Student: How can an antibody grip a loop that offers mostly backbone, prolines, asparagines and a phenylalanine, with charged helical residues alongside? That is the site on this DUF1364 domain-containing protein from Pseudomonadota.

Target: MSKITESARNEDCQIRIPGICNFNPETTVWCHGNGSAAGKGMWMKANDILGAYGCSSCHDVYDRRAPVPEGMTYMEVKLYFLEGLMRSLLILIKKGLVK

Starting antibody Fv: VH: QVQLQQSDAELVKPGASVKISCKASGYTFTNYGMHWAKQKPEQGLEWIGYIDPKYDYTKYNEKFKGKATLTADKSSSTAYMQLNSLTSEDSAVYFCKRNDPGHWGQGTTLTVSS VL: DIQMTQSPASLSVSVGETVTITCRASENIERYLAWYQQKQGKSPQLLVYAASKLGDGVPSRFSGSGSGTQYSLKINSLQSEDFGSYYCQHYLTLPFTFGGGTRLEIK

Predicted structure:
Amino acid sequence: MSKITESARNEDCQIRIPGICNFNPETTVWCHGNGSAAGKGMWMKANDILGAYGCSSCHDVYDRRAPVPEGMTYMEVKLYFLEGLMRSLLILIKKGLVK
Amino acid sequence: QVQLQQSDAELVKPGASVKISCKASGYTFTNYGMHWAKQKPEQGLEWIGYIDPKYDYTKYNEKFKGKATLTADKSSSTAYMQLNSLTSEDSAVYFCKRNDPGHWGQGTTLTVSS
Amino acid sequence: DIQMTQSPASLSVSVGETVTITCRASENIERYLAWYQQKQGKSPQLLVYAASKLGDGVPSRFSGSGSGTQYSLKINSLQSEDFGSYYCQHYLTLPFTFGGGTRLEIK
């Protein structure tokens, strides 16, 4: 377990997909970026900071384990994830886990 | 069709309790949280609280802690709000609303009178 | 908690006029902002979400704008069916607080 992955306990979800986010910090994990744009799993394995604090519900939708909400595209889900990544990076800097 | 059907209007005496229901249909109940809001005549909308029915997680507006209790029954796809120790200040229309921008129940009018 | 301050509290206007209603949030809400219309005796109905996206079936004379802490709803060429109450609400994090509302009446 990296220090980043361990830091997710009781953090607020930063992905916050409307309608999906459960707002329950007890379910928050570090959600790694899926490499759909790059397609190179080796590159993604090497970079633990490419992720976001995500509640179980947002994580399931981003990882395609649950359906995208009605009226939303998966492209929009990816944008929520990327905004969550940016918010999470600021939190990691504040915690001293990234410079 | 997403539908949120609330229970009928209630007329109750001060000091009593009431339980308002919100029956959901047209979607998988445990996939969305449920919000509750209060609206007094000529006063706007107040957020009461939220329940995630999948994990029974709740969060309340501080103003309503001790006044409102939110529960959900997965088997009947129904959210409930119980209001305790009723006073005339609790007379209002109460709405359930799904945890997304657009889906509201029709409202339940509560009248508390001596 | 994030406070929403909505203005004006009421407006008296004529059909055909253009109306702007504003909401200010106490913190950056990152465009997690919805506008609702409520007719007398009815539940609120979605007009705008994500600060600027129209809900399904909402006429194009409605538009939303804003970012950060300041947001607006604009109604161009007001129609008779547009009279009623309007509310903003943020949905960035719990609690999802409402603005105080705007009552739009016929002059």
């Amino acid at each position: 377990m990296s220090k980043i992955t361990e830091s997710a306990r009781n953090e607020d979800c930063q992905i916050r997909i409307p309608g999906i986010c459960n707002f329950n910090p007890e379910t928050t994990v570090w959600c790694h970026g899926n490499g759909s744009a790059a397609g190179k799993g080796m590159w993604m394995k090497a970079n633990d900071i490419l992720g976001a604090y995500g509640c179980s519900s947002c994580h399931d939708v981003y990882d395609r384990r649950a359906p995208v909400p009605e009226g939303m595209t998966y492209m929009e889900v990816k944008l929520y994830f990327l905004e969550g990544l940016m918010r999470s990076l600021l939190i990691l800097i504040k915690k001293g886990l990234v410079k | 069709q997403v539908q949120l059907q609330q229970s009928d209007a209630e007329l109750v005496k001060p000091g009593a309790s009431v339980k308002i229901s919100c029956k959901a249909s047209g979607y998988t109940f445990t996939n969305y949280g449920m919000h509750w809001a209060k609206q007094k005549p000529e006063q706007g909308l107040e957020w009461i609280g939220y329940i995630d029915p999948k994990y029974d997680y709740t969060k309340y507006n501080e103003k309503f802690k001790g006044k409102a209790t939110l529960t959900a029954d997965k088997s009947s796809s129904t959210a409930y709000m119980q209001l305790n120790s009723l006073t005339s200040e609790d007379s209002a229309v109460y709405f359930c609303k799904r945890n997304d921008p657009g889906h509201w129940g029709q409202g339940t009018t509560l009248t508390v009178s001596s | 908690d994030i406070q929403m301050t909505q203005s004006p509290a009421s407006l008296s206007v004529s059909v055909g006029e253009t109306v702007t209603i504003t909401c200010r949030a106490s913190e950056n809400i990152e465009r997690y902002l919805a506008w609702y219309q409520q007719k007398q005796g009815k539940s609120p109905q979605l007009l705008v979400y994500a600060a600027s996206k129209l809900g399904d079936g909402v006429p194009s004379r409605f538009s939303g704008s804003g970012s950060g802490t300041q947001y607006s709803l604009k109604i161009n060429s007001l129609q008779s069916e547009d009279f009623g109450s309007y509310y903003c609400q943020h949905y960035l994090t719990l609690p999802f607080t409402f603005g105080g509302g705007t009552r739009l009446e016929i002059k």

Tutor: In principle, by pairing polar groups and covering nonpolar surfaces. All structures and binding shifts here are computed, with no measurement to confirm them. Numbering is sequential along each chain; H: and L: mark the antibody's heavy and light chains, and unprefixed residues are the target's. Each candidate modifies the parent sequence, the best design so far.

Student: H:Y55 rests on T27 and hydrogen-bonds to S56. Suppose I claim H:Y55->H binds better. Do you agree?

Tutor: I agree, it is predicted to, and it becomes the parent sequence. Histidine keeps the T27 contact without the hydrogen bond, so the contacts leave the gain unexplained.

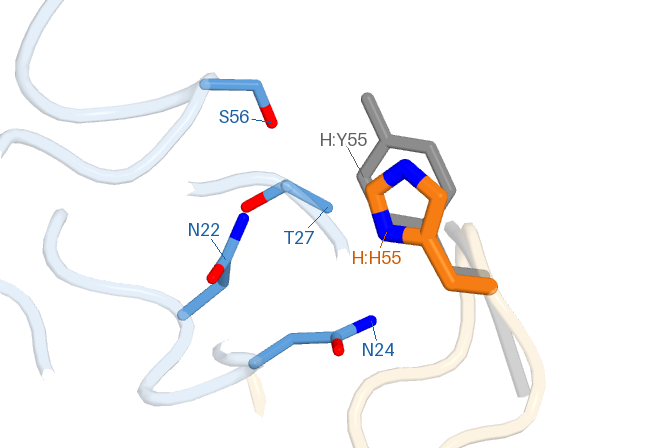
H:Y55->H near T27 and S56, with the old side chain gray, the new orange and target residues blue. Here and below, any dashes link polar atoms that lie close in one sampled model; only those that persist from model to model count as bonds in the text.

Student: H:Y57 lies against N24 and P25. Does H:Y57->K compromise binding?

Tutor: Yes, severely, in the prediction. No reliable binding geometry emerges. Flexible lysine probably cannot replace a flat ring against proline.

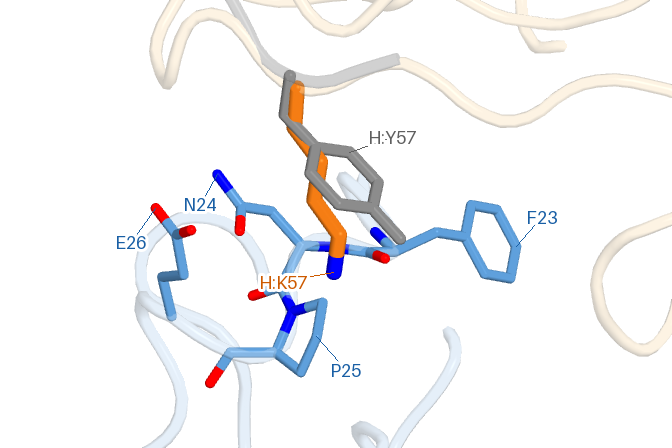
H:Y57->K overlaid on the parent's pose, near N24 and P25.

Student: H:D100 grazes G19, while L:Y32 hydrogen-bonds to R16's backbone and contacts R16, P18 and Y80. With H:D100->F and L:Y32->K, is binding tighter or looser?

Tutor: Much looser, as modelled. Phenylalanine reaches P18, and lysine keeps Y80 and forms a salt bridge with E83. However, the backbone bond to R16 disappears, as does H:N99's to G19, perhaps outweighing those gains.

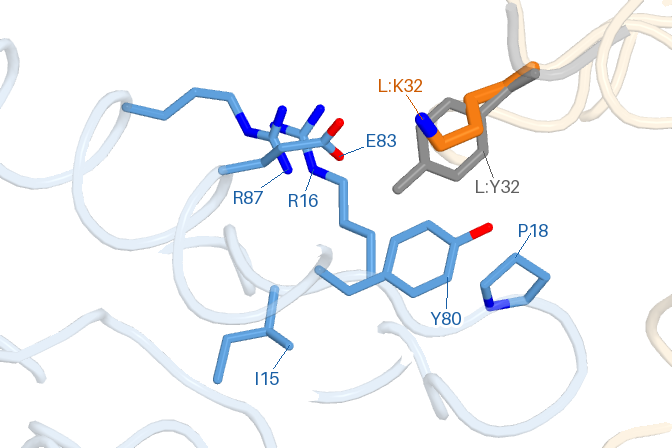
L:Y32->K with R16, Y80 and E83.

Student: At those same positions, should H:D100->E with L:Y32->I count as a downgrade?

Tutor: Yes, a large predicted downgrade. Glutamate settles against G19, but isoleucine retains only P18. Both pairs remove tyrosine's ring and hydroxyl, a plausible cause that neither isolates.

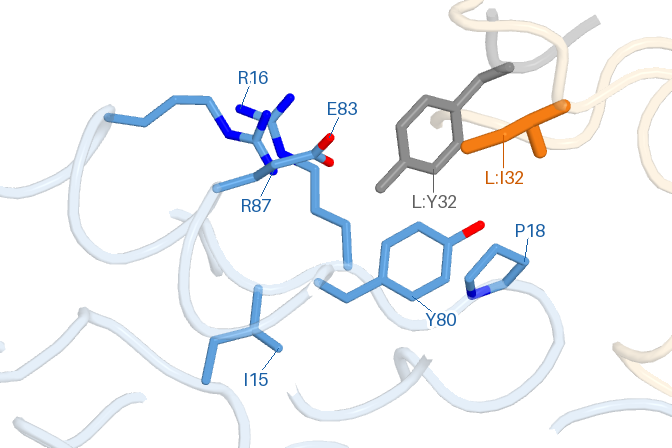
L:Y32->I with R16, P18 and Y80.

Student: Does H:Y57->L, at the contact with N24 and P25, strengthen binding?

Tutor: No, computed binding is far weaker, and the antibody's placement is uncertain. Hydrophobicity alone seems insufficient here.

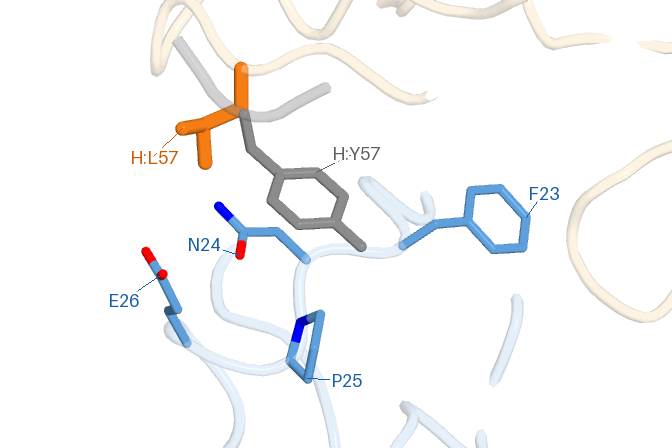
H:Y57->L beside N24 and P25.

Student: Then consider the claim that H:Y57->A, facing those same residues, makes a better binder. Agree or disagree?

Tutor: Disagree; it is predicted to bind far worse, without a convincing pose. A methyl group presumably leaves the ring's space empty.

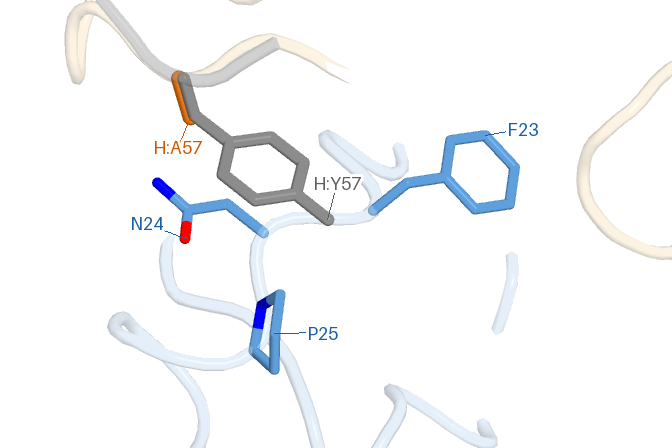
H:Y57->A overlaid on the parent's pose, near N24 and P25.

Student: H:Y32 covers G19 and I20, and L:L94 touches F23. Does H:Y32->W with L:L94->V compromise binding?

Tutor: Yes, the expected loss is large, and the complex has no dependable arrangement. Tryptophan may crowd the loop, or valine may fall short of F23; their effects cannot be separated.

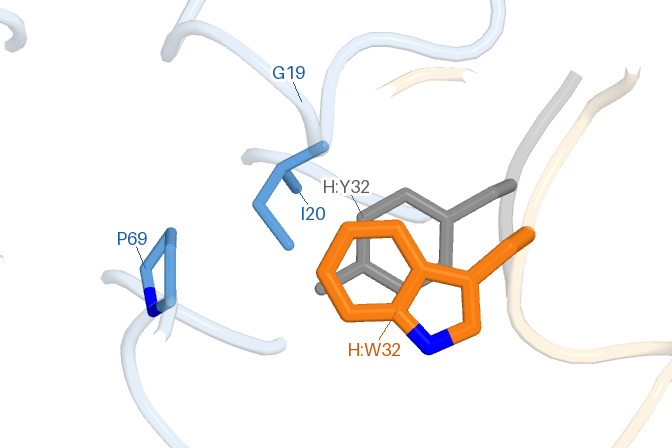
H:Y32->W near G19, I20 and P69.

Student: H:Y57 meets N24 and P25, and L:L92 leans on R16. Is H:Y57->S with L:L92->E tighter or looser?

Tutor: Far looser by prediction, with no trustworthy contacts to inspect. Losing the H:Y57 ring could suffice, so this says little about glutamate near R16.

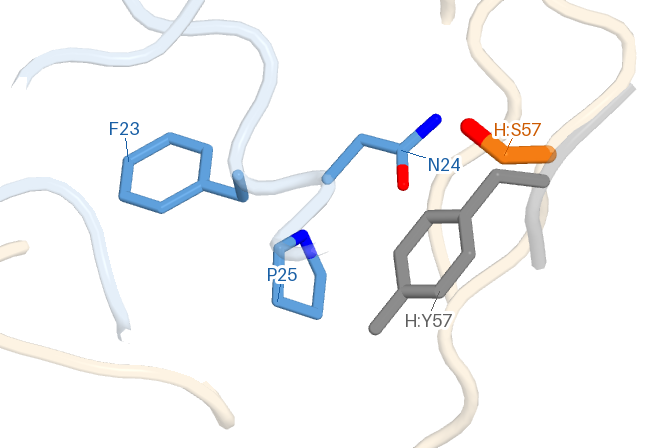
H:Y57->S overlaid on the parent's pose, near F23, N24 and P25.

Student: L:Y91 sits on P18, and L:L94 on F23. Is L:Y91->T with L:L94->G a downgrade?

Tutor: Yes, a steep one in the model. Threonine only brushes F23, and glycine makes no lasting contact. New contacts arise elsewhere with I15, F23 and E26, but H:Y32 and H:N99 release G19. Shrinking both side chains probably lets the loop shift.

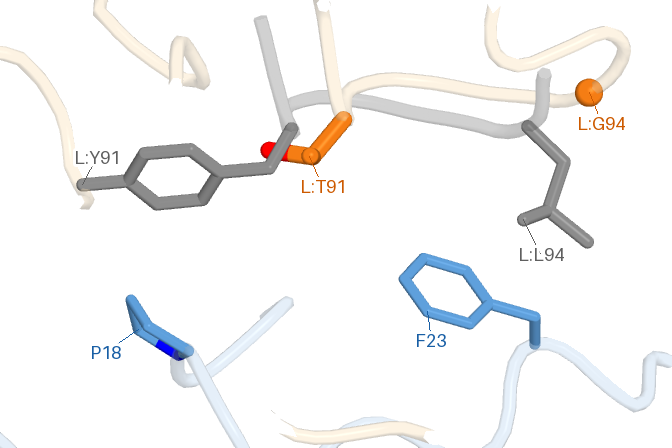
L:Y91->T and L:L94->G with P18 and F23.

Student: Does L:L94->R alone, at that F23 contact, strengthen binding?

Tutor: No, predicted binding weakens sharply, and no clear docking arrangement appears. A long, charged side chain likely suits the phenyl ring less well than leucine does.

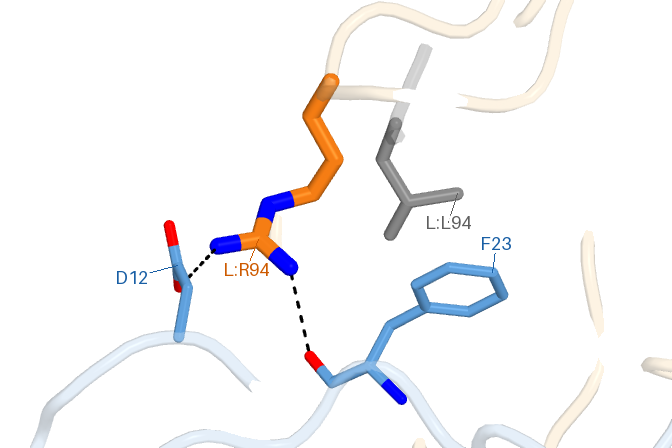
L:L94->R near D12 and F23.

Student: Neighboring L:T93 hardly touches F23. Say I claim L:T93->G binds better. Do you agree?

Tutor: I agree, modelled binding improves, and the change joins the parent sequence. Glycine still only skims F23, but H:N99 now packs against that ring. Extra backbone freedom may let the loops settle together.

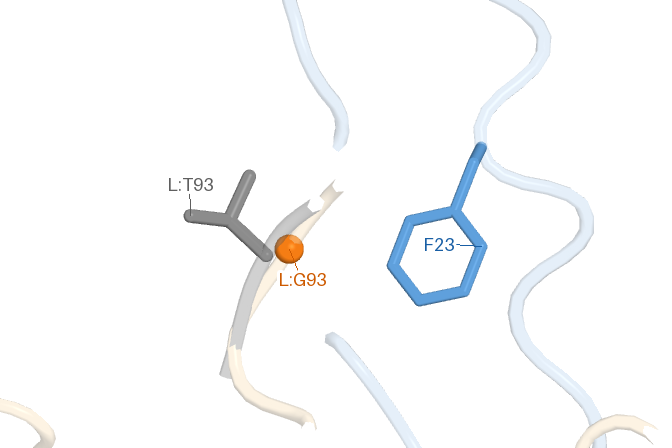
L:T93->G beside F23.

Student: H:R98 has no persistent target contact. Does H:R98->Q compromise binding?

Tutor: Yes, greatly, according to the prediction. Glutamine makes no steady contact either, and H:N99 loses F23, which hardly explains so large a drop. Arginine might support the shape of the third heavy-chain binding loop.

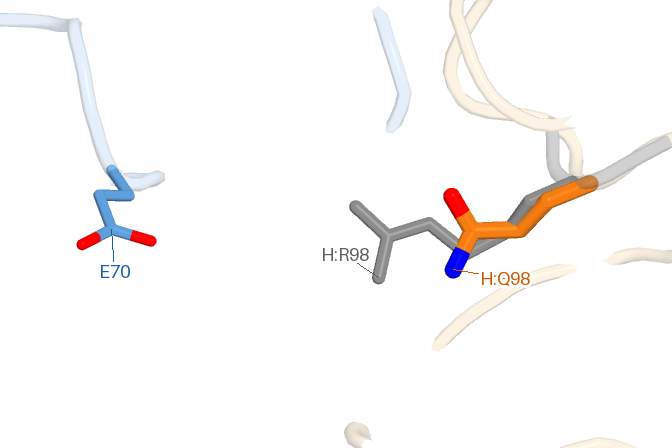
H:R98->Q shown with E70.

Student: H:Y32 contacts G19 and I20; H:Y50 lies against N22 and F23 and hydrogen-bonds to N22's backbone. Is H:Y32->G with H:Y50->I tighter or looser?

Tutor: Much looser in the computation, with the pose unresolved. Removing both rings and the bonding hydroxyl probably strips support from the target loop, though neither change is isolated.

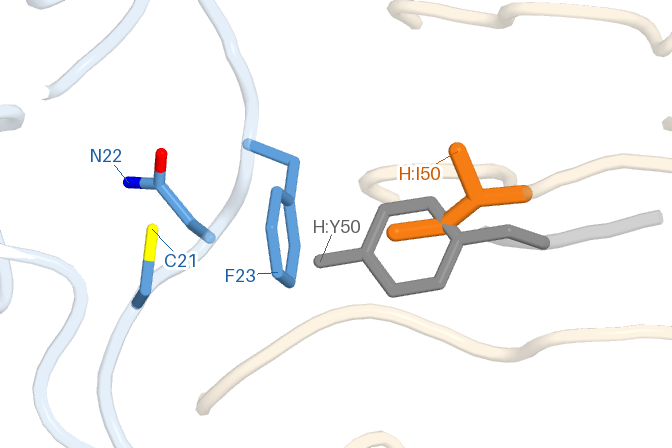
H:Y50->I with C21, N22 and F23.

Student: H:D52 lightly brushes N22 and N24. Would H:D52->S be a downgrade?

Tutor: No, essentially a lateral move in predicted binding, so the parent sequence stays. Serine just grazes N22, suggesting that the negative charge contributes little.

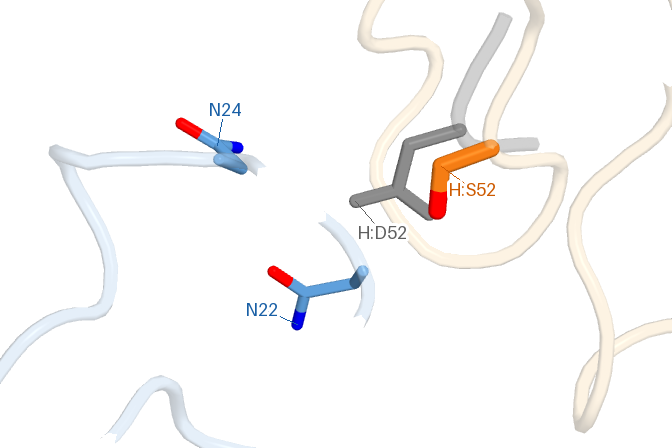
H:D52->S near N22 and N24.

Student: L:L94 rests against F23. Does L:L94->P strengthen binding?

Tutor: No, modelled binding gets much weaker. Proline still meets F23, but H:N99 loses both its packing and its hydrogen bond with G19. Proline's rigid ring may reshape the light-chain loop enough to displace the target.

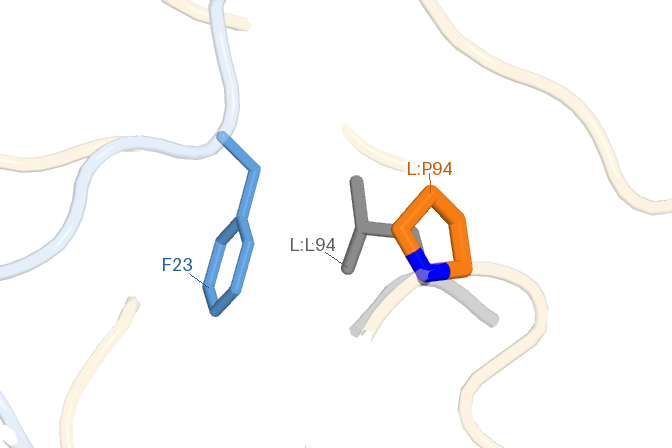
L:L94->P beside F23.

Student: H:Y32 lies on G19 and I20, and H:D52 barely reaches N22 and N24. I claim H:Y32->R plus H:D52->F makes a better binder. Agree or disagree?

Tutor: Agree, computed binding improves, and both changes carry forward. Arginine keeps G19, and phenylalanine packs against N22. H:H55 trades T27 for a hydrogen bond to N24, while H:N99 loses F23 and now bonds to G19 backbone to backbone. Fuller coverage of N22 may help, but the credit belongs to the pair.

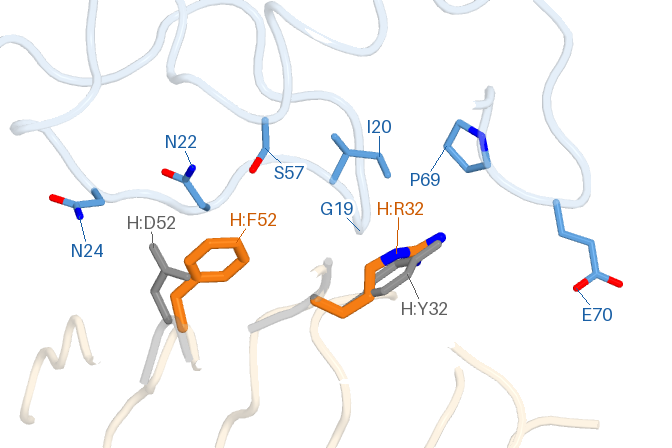
H:Y32->R and H:D52->F with G19, I20, N22 and N24.

Student: Which design is best overall?

Tutor: The one combining H:Y55->H, L:T93->G, H:Y32->R and H:D52->F. It is predicted to bind far better than the starting antibody, with a confidently modelled interface.

Final antibody Fv: VH: QVQLQQSDAELVKPGASVKISCKASGYTFTNRGMHWAKQKPEQGLEWIGYIFPKHDYTKYNEKFKGKATLTADKSSSTAYMQLNSLTSEDSAVYFCKRNDPGHWGQGTTLTVSS VL: DIQMTQSPASLSVSVGETVTITCRASENIERYLAWYQQKQGKSPQLLVYAASKLGDGVPSRFSGSGSGTQYSLKINSLQSEDFGSYYCQHYLGLPFTFGGGTRLEIK

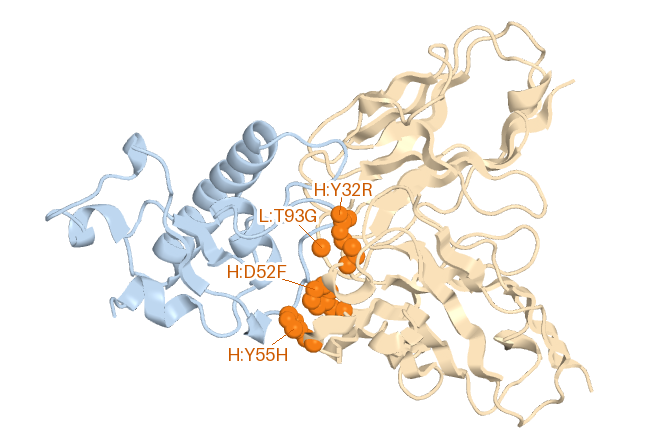
The whole final complex, with the target pale blue, the antibody pale orange and the side chains that differ from the start as orange spheres.

Student: So what does this target want from a binder?

Tutor: The predictions favor aromatic rings around the stretch from R16 to P25, together with hydrogen bonds to its backbone. L:Y32 and H:Y50 supply both, at R16 and N22 respectively. H:Y57 covers F23 through P25, L:Y91 covers P18, and H:N99 bonds to G19 and C21. Nonpolar L:L94 and L:F96 meet F23, and L:L92 leans on R16. Alongside, L:E30 and L:K53 form salt bridges with R87 and E76, though no candidate tests them.

They also favor histidine at H:55, glycine at L:93, and arginine at H:32 paired with phenylalanine at H:52. They argue against giving up the ring of H:Y57, putting arginine or proline at L:94, or swapping H:R98 for glutamine despite its lack of steady contact. Replacing L:Y32, H:Y50 or L:Y91 also looks risky, although that evidence comes only from paired changes.